# Fitting an antibody around an aspartate on a DUF2187 protein

An aspartate sits in a short loop of the DUF2187 domain-containing protein from Bacillus taeanensis, and our starting antibody Fv grips it with the backbone of CDR-H3. Hydrophobic side chains lie beside it, with charged ones nearby. All structures here are computer models, and every effect on binding is predicted from them rather than measured.

Target: MSFFKKGIEGESLVEVNPRDIIETKDGLIGEVISVLNNTVVANISLTPNIEKLGIEHMNQVFHHKEFKVIKKSS

Starting antibody: VH: EVQLQQSGAELVKPGASVKLSCTASGFDIRFYYIHWVKQRPEKGLEWIGRIYPLSGTTKYDPKFQDKATITADTSSNTAYLQLSSLTSEDTAVYYCAGGLLLALRYWGQGTTLTVSS VL: DIQMTQSPASLSASVGETVTITCRASGNIYGYLAWYQQKQGKSPQLLVYNTKSLADGVPSRFSGSGSGTQYSLKINSLQPEDFGSYYCQHVSSLPWTFGGGTKLEIK

The two are predicted to dock like this:
């Protein structure tokens, strides 16, 4: 039996924490920097060959529906 | 539900300009790239460029650099494609598509542009 | 710029058959390849990203493979809803480019 915490247990309870490694639904790989209400800020420099993608910002904001956690921080 | 709704078909004369729109519902365009794609039957699909609406940063295929201008208005959740100096080569269906950096996940229904004398 | 050469340009097949569509890139694209399906009169839809990852809701009879400059989309046991056009696209560098497309028709 599992209960959600009141007042802050919306969709952010997908169990994401700073330093977790995430994969987006299009295959970006990121390390979570901060967790916000319905989003995370993640650094996507772990994405293979990221330097070839022509992007200006390695820190990106992702809605919780756009990723899954692939490695939890200890 | 996620939807990209594009503006209606356009019939325009050569030399004119046109501005096509793409309004998102079910997601906030600030957290996505919005891309534009041209389709002609004989030429297939061509990527025009993209905008990251949160920063306003744009990238274009050089072939479209002098033809296309991509903008976004985050308050209306809408992206735009402006095409200038229209010629018959600009007759096509134009799609907006939403995604992140590695794929085009959400597609609008397309806007048909006809450039005719 | 990287050019994508897609083959075949058209293909006729029966329901239940297995077909393979290929794309060759003019340079290494590091697995940054997507596949789209476009049914007649409709918008394209994402099938595969990152070479072999299926987009949400895509049936497992679709599979992508490849590396370097050579990539393929395989469709096992074709269903009536699979007929239409297929496009590959590299996203490894700017500009993004699509293959020329493959029209898959019912025999």
């Amino acid at each position: 039996m599992s209960f959600f915490k009141k007042g802050i247990e919306g969709e952010s309870l997908v169990e994401v924490n700073p330093r977790d490694i995430i994969e987006t639904k299009d295959g970006l790989i990121g390390e979570v920097i901060s967790v916000l209400n319905n989003t995370v800020v993640a650094n996507i420099s772990l994405t293979p060959n990221i330097e070839k993608l022509g992007i200006e910002h390695m820190n990106q904001v992702f809605h919780h529906k756009e990723f899954k956690v692939i490695k939890k921080s200890s | 539900e996620v939807q990209l709704q594009q503006s209606g078909a356009e019939l325009v004369k050569p030399g004119a300009s046109v501005k096509l729109s793409c309004t998102a519902s079910g997601f906030d365009i600030r957290f996505y790239y919005i891309h534009w794609v041209k389709q002609r039957p004989e030429k297939g699909l061509e990527w025009i460029g993209r905008i990251y609406p949160l920063s306003g940063t744009t990238k274009y295929d050089p072939k479209f650099q002098d033809k296309a201008t991509i903008t976004a208005d985050t308050s209306s959740n809408t992206a735009y494609l402006q095409l200038s100096s229209l010629t018959s080569e600009d007759t096509a269906v134009y799609y907006c598509a939403g995604g992140l950096l590695l794929a085009l996940r959400y597609w609008g229904q397309g806007t048909t542009l006809t450039v005719s004398s | 710029d990287i050019q994508m050469t897609q083959s075949p340009a058209s293909l006729s097949a029966s329901v239940g058959e297995t077909v393979t569509i290929t794309c060759r890139a003019s340079g290494n694209i590091y697995g940054y390849l997507a596949w789209y399906q476009q049914k007649q009169g409709k918008s394209p839809q994402l099938l595969v990203y990152n070479t072999k990852s299926l987009a949400d809701g895509v049936p497992s009879r679709f599979s992508g493979s490849g590396s370097g400059t050579q990539y393929s989309l395989k469709i096992n046991s074709l269903q009536p809803e699979d007929f239409g056009s297929y496009y590959c696209q590299h996203v490894s560098s700017l500009p993004w480019t699509f293959g020329g497309g493959t029209k898959l028709e019912i025999k």

Numbering runs sequentially along each chain, not by an antibody scheme. Antibody residues are marked VH or VL, and unmarked residues belong to the target. Each mutant is built on the best design so far, the incumbent, and compared with it.

## CDR-H3 and the light-chain flank

The first mutant combines VH L100P and VL Y32F. The CDR-H3 leucine rests against the target's T24, F62 and that aspartate, D26, while the CDR-L1 tyrosine hydrogen-bonds to the backbone of P48. In this mutant, the predicted bond with the target is far weaker than in the incumbent.

No reliable bound structure emerges. Proline may distort the loop, and phenylalanine lacks the bonding hydroxyl, so either swap could be responsible.

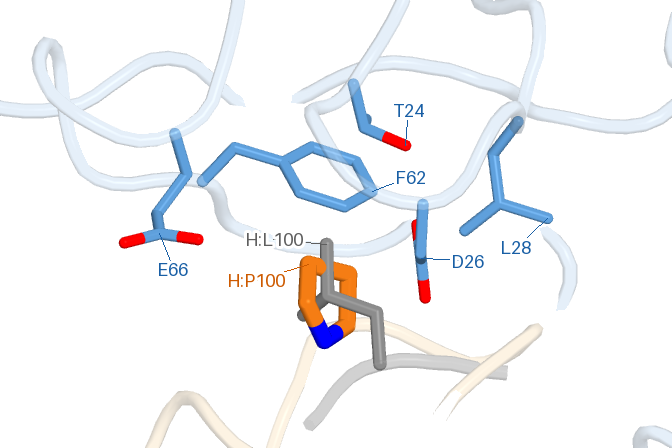
VH L100P, with the old side chain gray, the new one orange, and target residues T24, D26, L28, F62 and E66 blue. In every panel, a dashed line is a polar contact in that particular model; the description keeps to bonds found in a majority of the models.

Next come VH K59R, at a CDR-H2 lysine that forms a salt bridge with E56, and VL Y32R, at the tyrosine on P48. Relative to the incumbent, modelled binding deteriorates.

Both arginines bond to target backbone, VH R59 at G54 and VL R32 at P48 and N49. The salt bridge goes, however, and VL Y30 leaves N49 and K52, losses that may outweigh the gains.

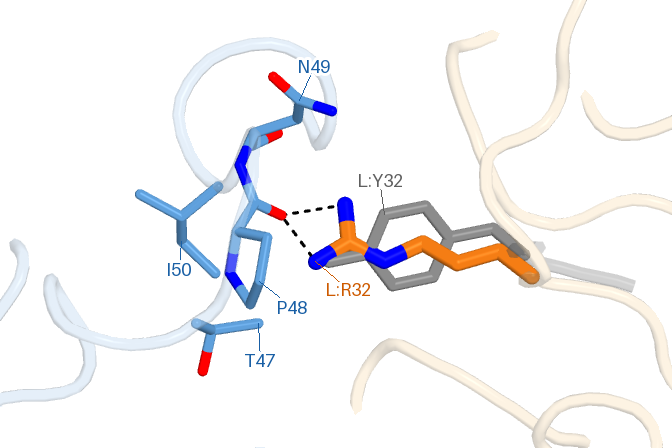
VL Y32R beside target residues T47, P48, N49 and I50.

VL S93Y replaces a CDR-L3 serine that only grazes K52. Against the incumbent, it wins on predicted affinity and is carried forward.

The tyrosine itself just brushes K52 and L53. Elsewhere, VL Y32 gains contact with N49 while VH L102 loses L53, so the contacts offer no clear explanation.

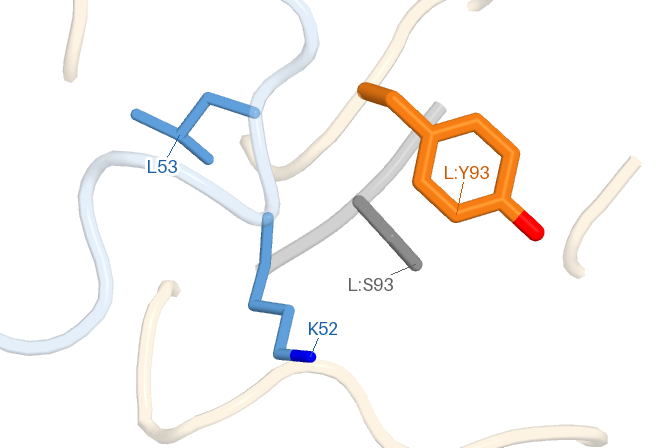
VL S93Y beside target residues K52 and L53.

## The heavy-chain rim

VH G26Y in CDR-H1 and VH Y52R in CDR-H2 change residues that scarcely reach K65 and V61, respectively. The prediction amounts to a neutral change, and neither is kept.

The backbone of VH Y26 now hydrogen-bonds to K65, and VH R52 bonds to the backbone of V61, while VL Y32 slips off N49. Such bonds may earn little because they replace bonds to water.

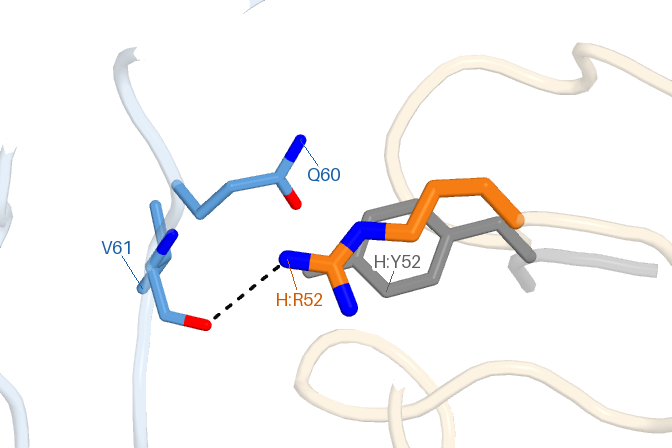
VH Y52R beside target residues Q60 and V61.

## The CDR3 loops around D26 and L53

VH L101F and VH A103G both alter CDR-H3. The leucine bonds to D26 through its backbone and lays its side chain on L28 and I55, while the alanine lightly touches D26. With these swaps, the computed bond with the target is far weaker than the incumbent's.

The phenylalanine keeps D26 and L28 but trades I55 for Q60 and F62. The antibody shifts, and VH Y32 loses E66. The ring may be too bulky, or the glycine may loosen the loop.

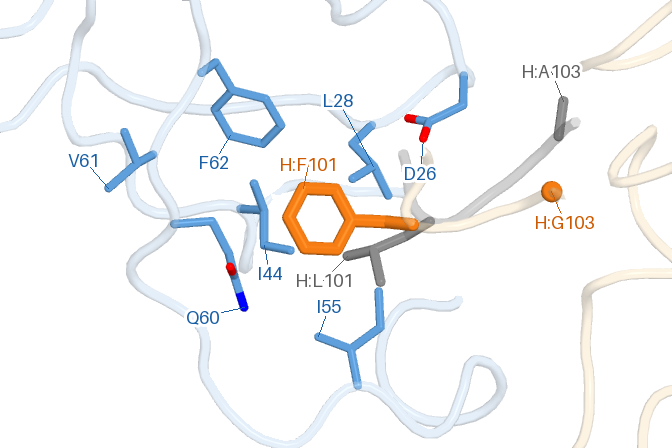
VH L101F and VH A103G among target residues including D26, L28, I55, Q60 and F62.

VH L102R replaces a leucine that bonds to D26 through its backbone and covers G27 and L28. Its partner, VH R105T, replaces an arginine that forms a salt bridge with E66 but lies near the like-charged K25. Predicted binding deteriorates sharply relative to the incumbent.

VH R102 still holds D26, in a shifted complex, while VH T105 makes no lasting contact. Losing the salt bridge and placing a charge against L28 and L53 are both plausible costs.

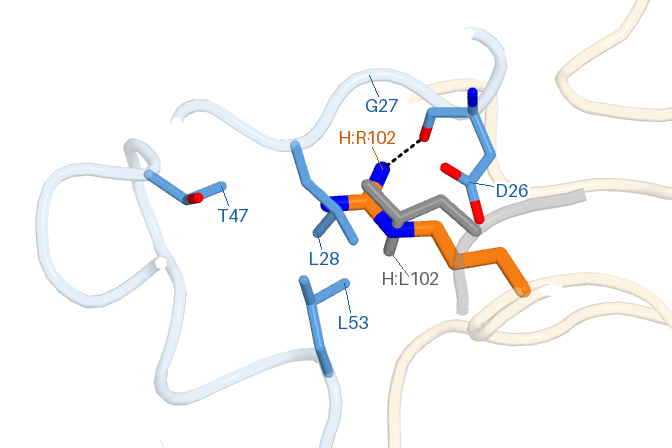
VH L102R with target residues D26, G27, L28, T47 and L53.

VH L101G removes the side chain lying on L28 and I55, and VL S92T enlarges a CDR-L3 serine that skims L53. This mutant beats the incumbent on predicted affinity, and both swaps stay.

The glycine preserves the backbone bond to D26, and the threonine only grazes K52 and L53. The new contacts are in CDR-H2: VH R50 bonds to the backbone of G54, and VH Y52 and VH S55 engage H57. Removing bulk may let that loop settle closer, though the swaps share the credit.

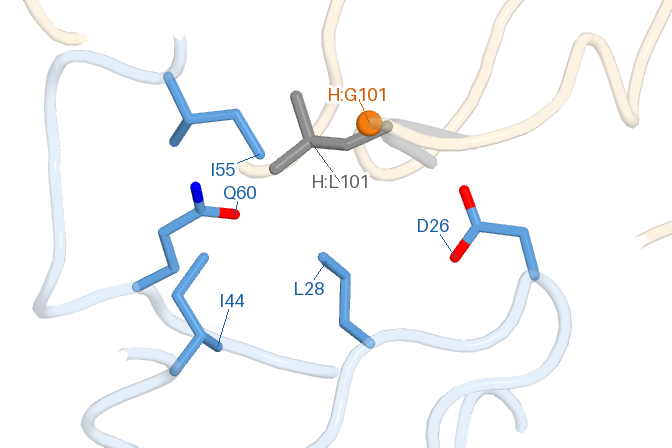
VH L101G with target residues D26, L28, I44, I55 and Q60.

VH L100Y changes the leucine nestled among T24, D26, F62 and E66, while VL V91L changes a CDR-L3 valine at the edge of L53. The predicted result is a large setback.

The tyrosine keeps the leucine's partners except T24, and VL L91 remains marginal. The ring may fit the site poorly, but so small a change in contacts does not explain so large a drop.

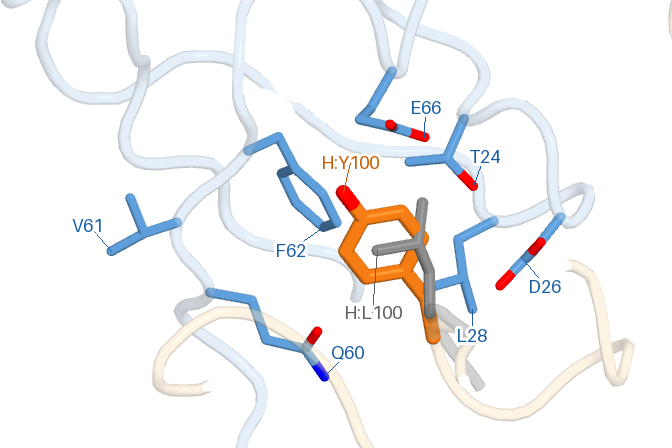
VH L100Y among target residues including T24, D26, F62 and E66.

VH L102V, on its own, shortens the leucine that now spans D26, G27, L28 and L53. The mutant's bond with the target is expected to be weaker than the incumbent's.

Valine keeps the backbone bond and the nearer contacts but no longer reaches L53. Leucine's extra length probably covers this hydrophobic patch better.

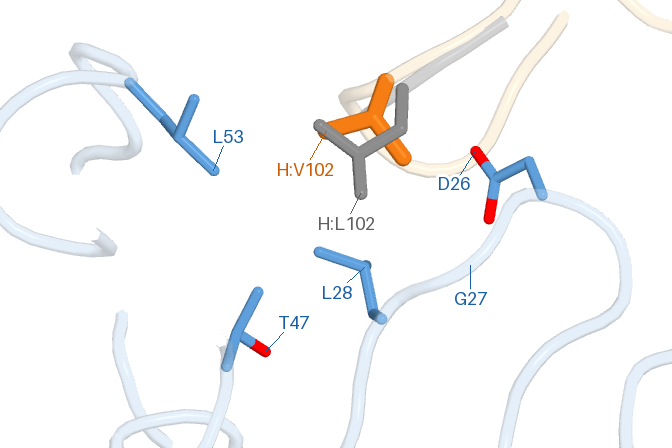
VH L102V with target residues D26, G27, L28, T47 and L53.

VH R105H replaces the arginine between K25 and E66, and VL T92S restores serine at a position just touching K52 and L53. Compared with the incumbent, computed binding declines.

Histidine bonds to the backbone of K25 and leans on K25 and D26, but makes no salt bridge with E66. The serine stays peripheral. Both mutants lacking VH R105 fare worse, which suggests that the bridge matters, although neither isolates it.

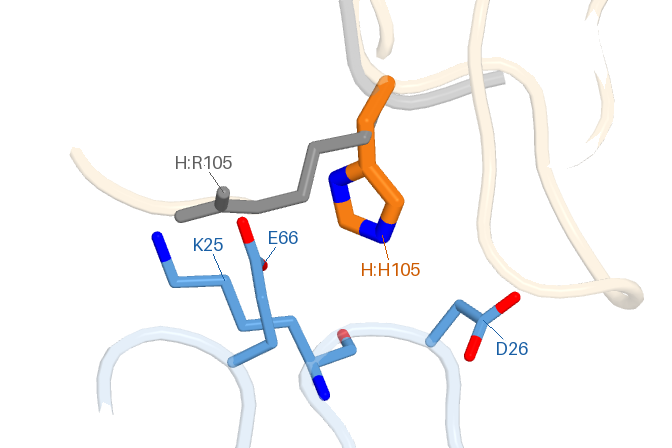
VH R105H with target residues K25, D26 and E66.

VH G101D adds a side chain where only backbone meets D26, and VL L94V trims a CDR-L3 leucine that brushes G54. Against the incumbent, the pair loses heavily on predicted affinity.

The new aspartate bonds to Q60 but presses against L28 and I55, while the valine has no stable contact. The antibody shifts, breaking the bonds from VH R50 to G54 and from VH L100 to D26. A carboxylate is probably unwelcome against hydrophobic residues and so near D26.

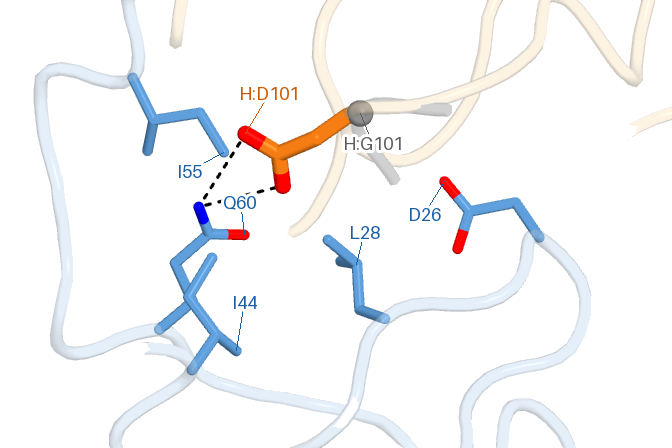
VH G101D with target residues D26, L28, I44, I55 and Q60.

## CDR-H2 and the loop bearing E56 and H57

VH G26K changes a glycine with no persistent target contact, and VH Y52G removes a ring resting on H57. The prediction is an improvement, and this mutant becomes the incumbent.

Neither new residue holds the target. Instead, VH L54 meets H57, and VH K59 eases off E56. Glycine may let CDR-H2 resettle, or lysine may offer long-range attraction to the site's acidic residues. Their effects cannot be separated.

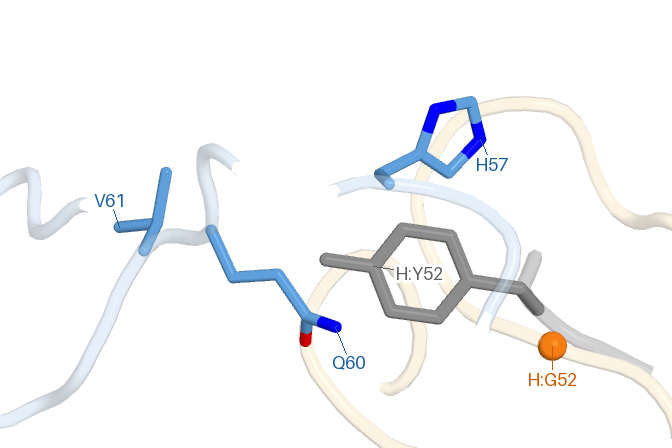
VH Y52G with target residues H57, Q60 and V61.

VH K59R returns alone, at a lysine that now only skims G54 and E56. The modelled bond with the target is about as strong as in the incumbent, so lysine stays.

Arginine does form a salt bridge with E56. It may add little because other antibody residues, such as VH Y33, already engage that glutamate.

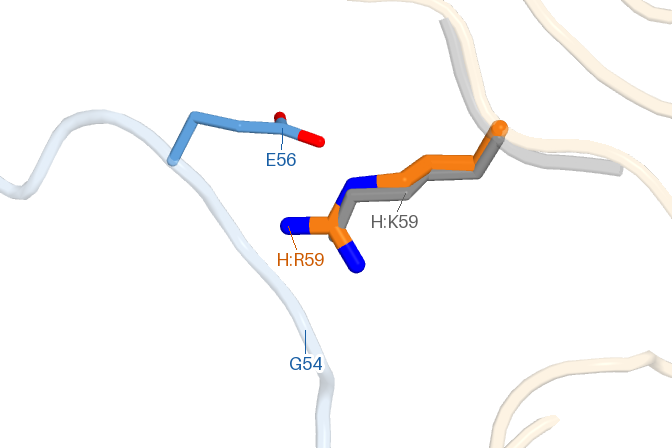
VH K59R beside target residues G54 and E56.

## The base of CDR-H3 and the surrounding loops

VH G99I puts a branched side chain on a CDR-H3 glycine that hardly touches D26. Relative to the incumbent, predicted binding falls steeply.

Isoleucine finds no steady partner, while VH Y32 loses E66 and VH S55 loses its bond to H57. The glycine probably permits a loop shape or close fit on which those contacts depend.

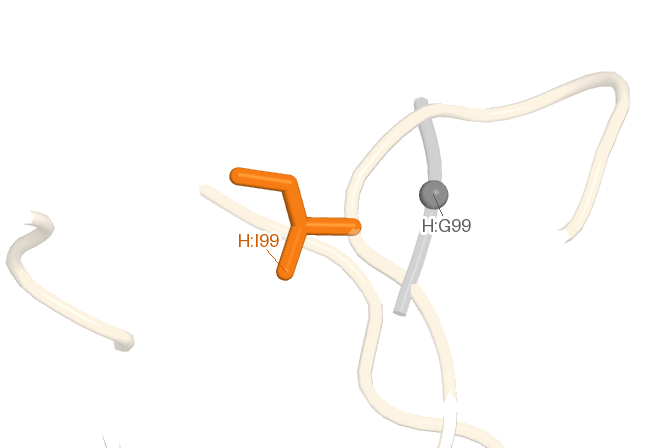
VH G99I, with no target residue near enough to be drawn.

VL Y30L replaces a CDR-L1 tyrosine lying against N49 and K52, and VL Y93F takes the hydroxyl from a tyrosine now resting on K52. The mutant roughly ties with the incumbent on predicted affinity and is not kept.

Both new side chains retain those partners, although VH L102 comes off L53 and VL Y32 no longer leans on P48. Nonpolar contact seems to be enough at these two positions.

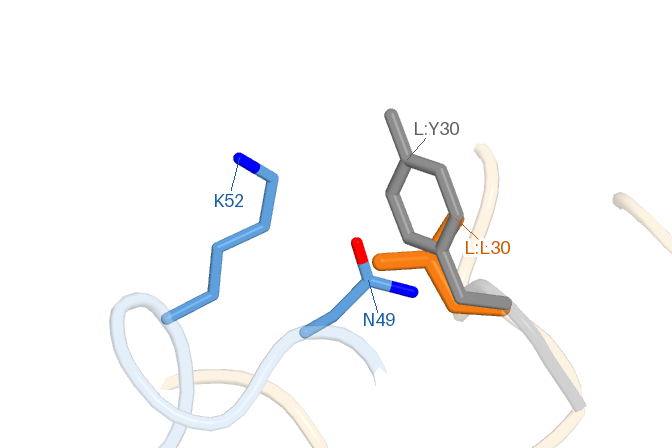
VL Y30L beside target residues N49 and K52.

VH F31G and VH Y33N remove two CDR-H1 rings, the first touching V61 and the second lying against E56 and hydrogen-bonding to it. The computed outcome is a major setback.

The model cannot place the antibody with confidence, so there are no new contacts to inspect. Lost aromatic surface at either position is a plausible cause.

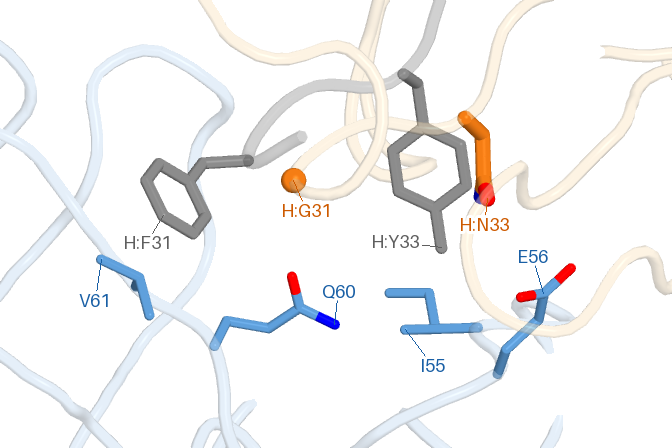
VH Y33N and VH F31G with target residues I55, E56, Q60 and V61.

VH P53S replaces a CDR-H2 proline that grazes H57 and Q60. In this mutant, the predicted bond with the target is weaker than in the incumbent.

Serine makes no lasting contact, and its neighbours VH L54 and VH S55 both let go of H57. Proline's rigidity probably holds them in position.

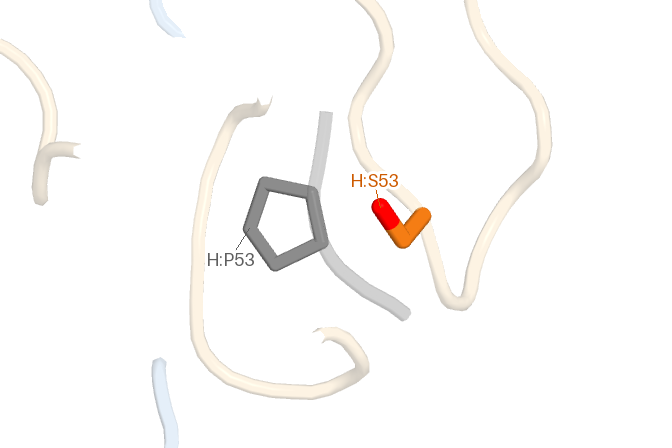
VH P53S, with the old antibody laid onto the new pose and no target residue close enough to show.

VH Y33F removes the hydroxyl from the tyrosine bonded to E56, while VL Y30K replaces the ring against N49 and K52. Expected binding deteriorates greatly relative to the incumbent.

No dependable structure of the complex results. The missing hydrogen bond could be to blame, as could a new positive charge beside K52.

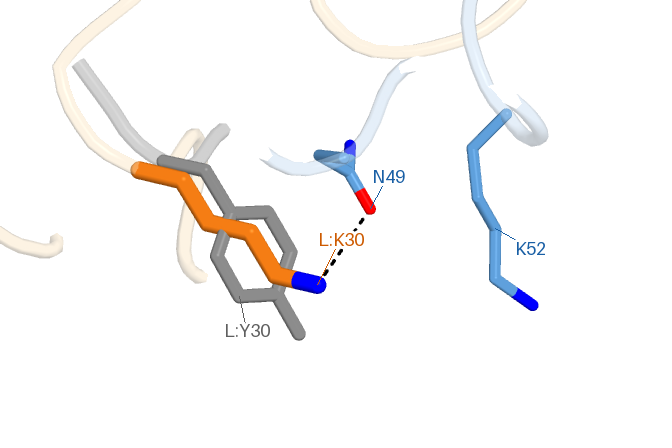
VL Y30K beside target residues N49 and K52.

## The whole interface

The best design carries VH G26K, VH Y52G, VH L101G, VL S92T and VL S93Y. It is predicted to bind far better than the starting antibody, and its interface is modelled with confidence.

Final antibody: VH: EVQLQQSGAELVKPGASVKLSCTASKFDIRFYYIHWVKQRPEKGLEWIGRIGPLSGTTKYDPKFQDKATITADTSSNTAYLQLSSLTSEDTAVYYCAGGLGLALRYWGQGTTLTVSS VL: DIQMTQSPASLSASVGETVTITCRASGNIYGYLAWYQQKQGKSPQLLVYNTKSLADGVPSRFSGSGSGTQYSLKINSLQPEDFGSYYCQHVTYLPWTFGGGTKLEIK

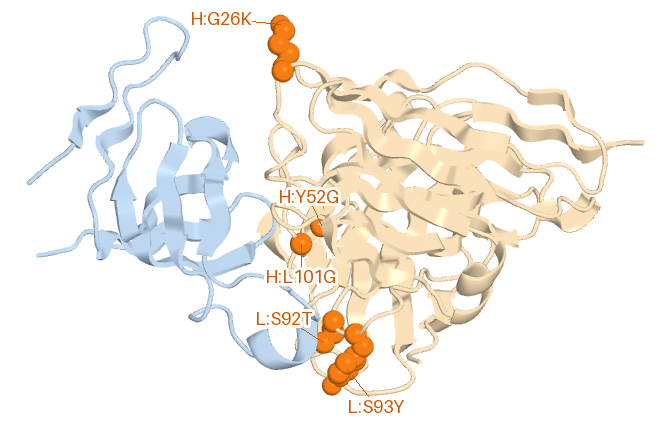
The final complex, with the target pale blue, the antibody pale orange and side chains that differ from the start as orange spheres.

The predictions favor a binder that cradles D26 with the backbone of VH residues 100 to 103. Leucine suits VH 100, against T24 and F62, and VH 102, against L28 and L53. Glycine is favored at VH 99 and proline at VH 53, apparently for loop shape. Glycine also looks best at VH 101, although every swap there comes paired with another.

Around that center, the favored design meets E66 with VH R105, VH Y32 and VH Y106, and K25 with VL D56. It holds E56 with VH Y33 and VH R50, and H57 with VH L54 and VH S55. Near K52, aromatic or sizeable nonpolar side chains serve at VL 30 and VL 93.

The same predictions argue against added bulk or charge at VH 99 to 102, against giving up the arginine at E66, and against stripping the rings from CDR-H1. They give little reward for extra polar bonds at the rim, and they favor swaps that leave the neighbouring loops well seated on the target.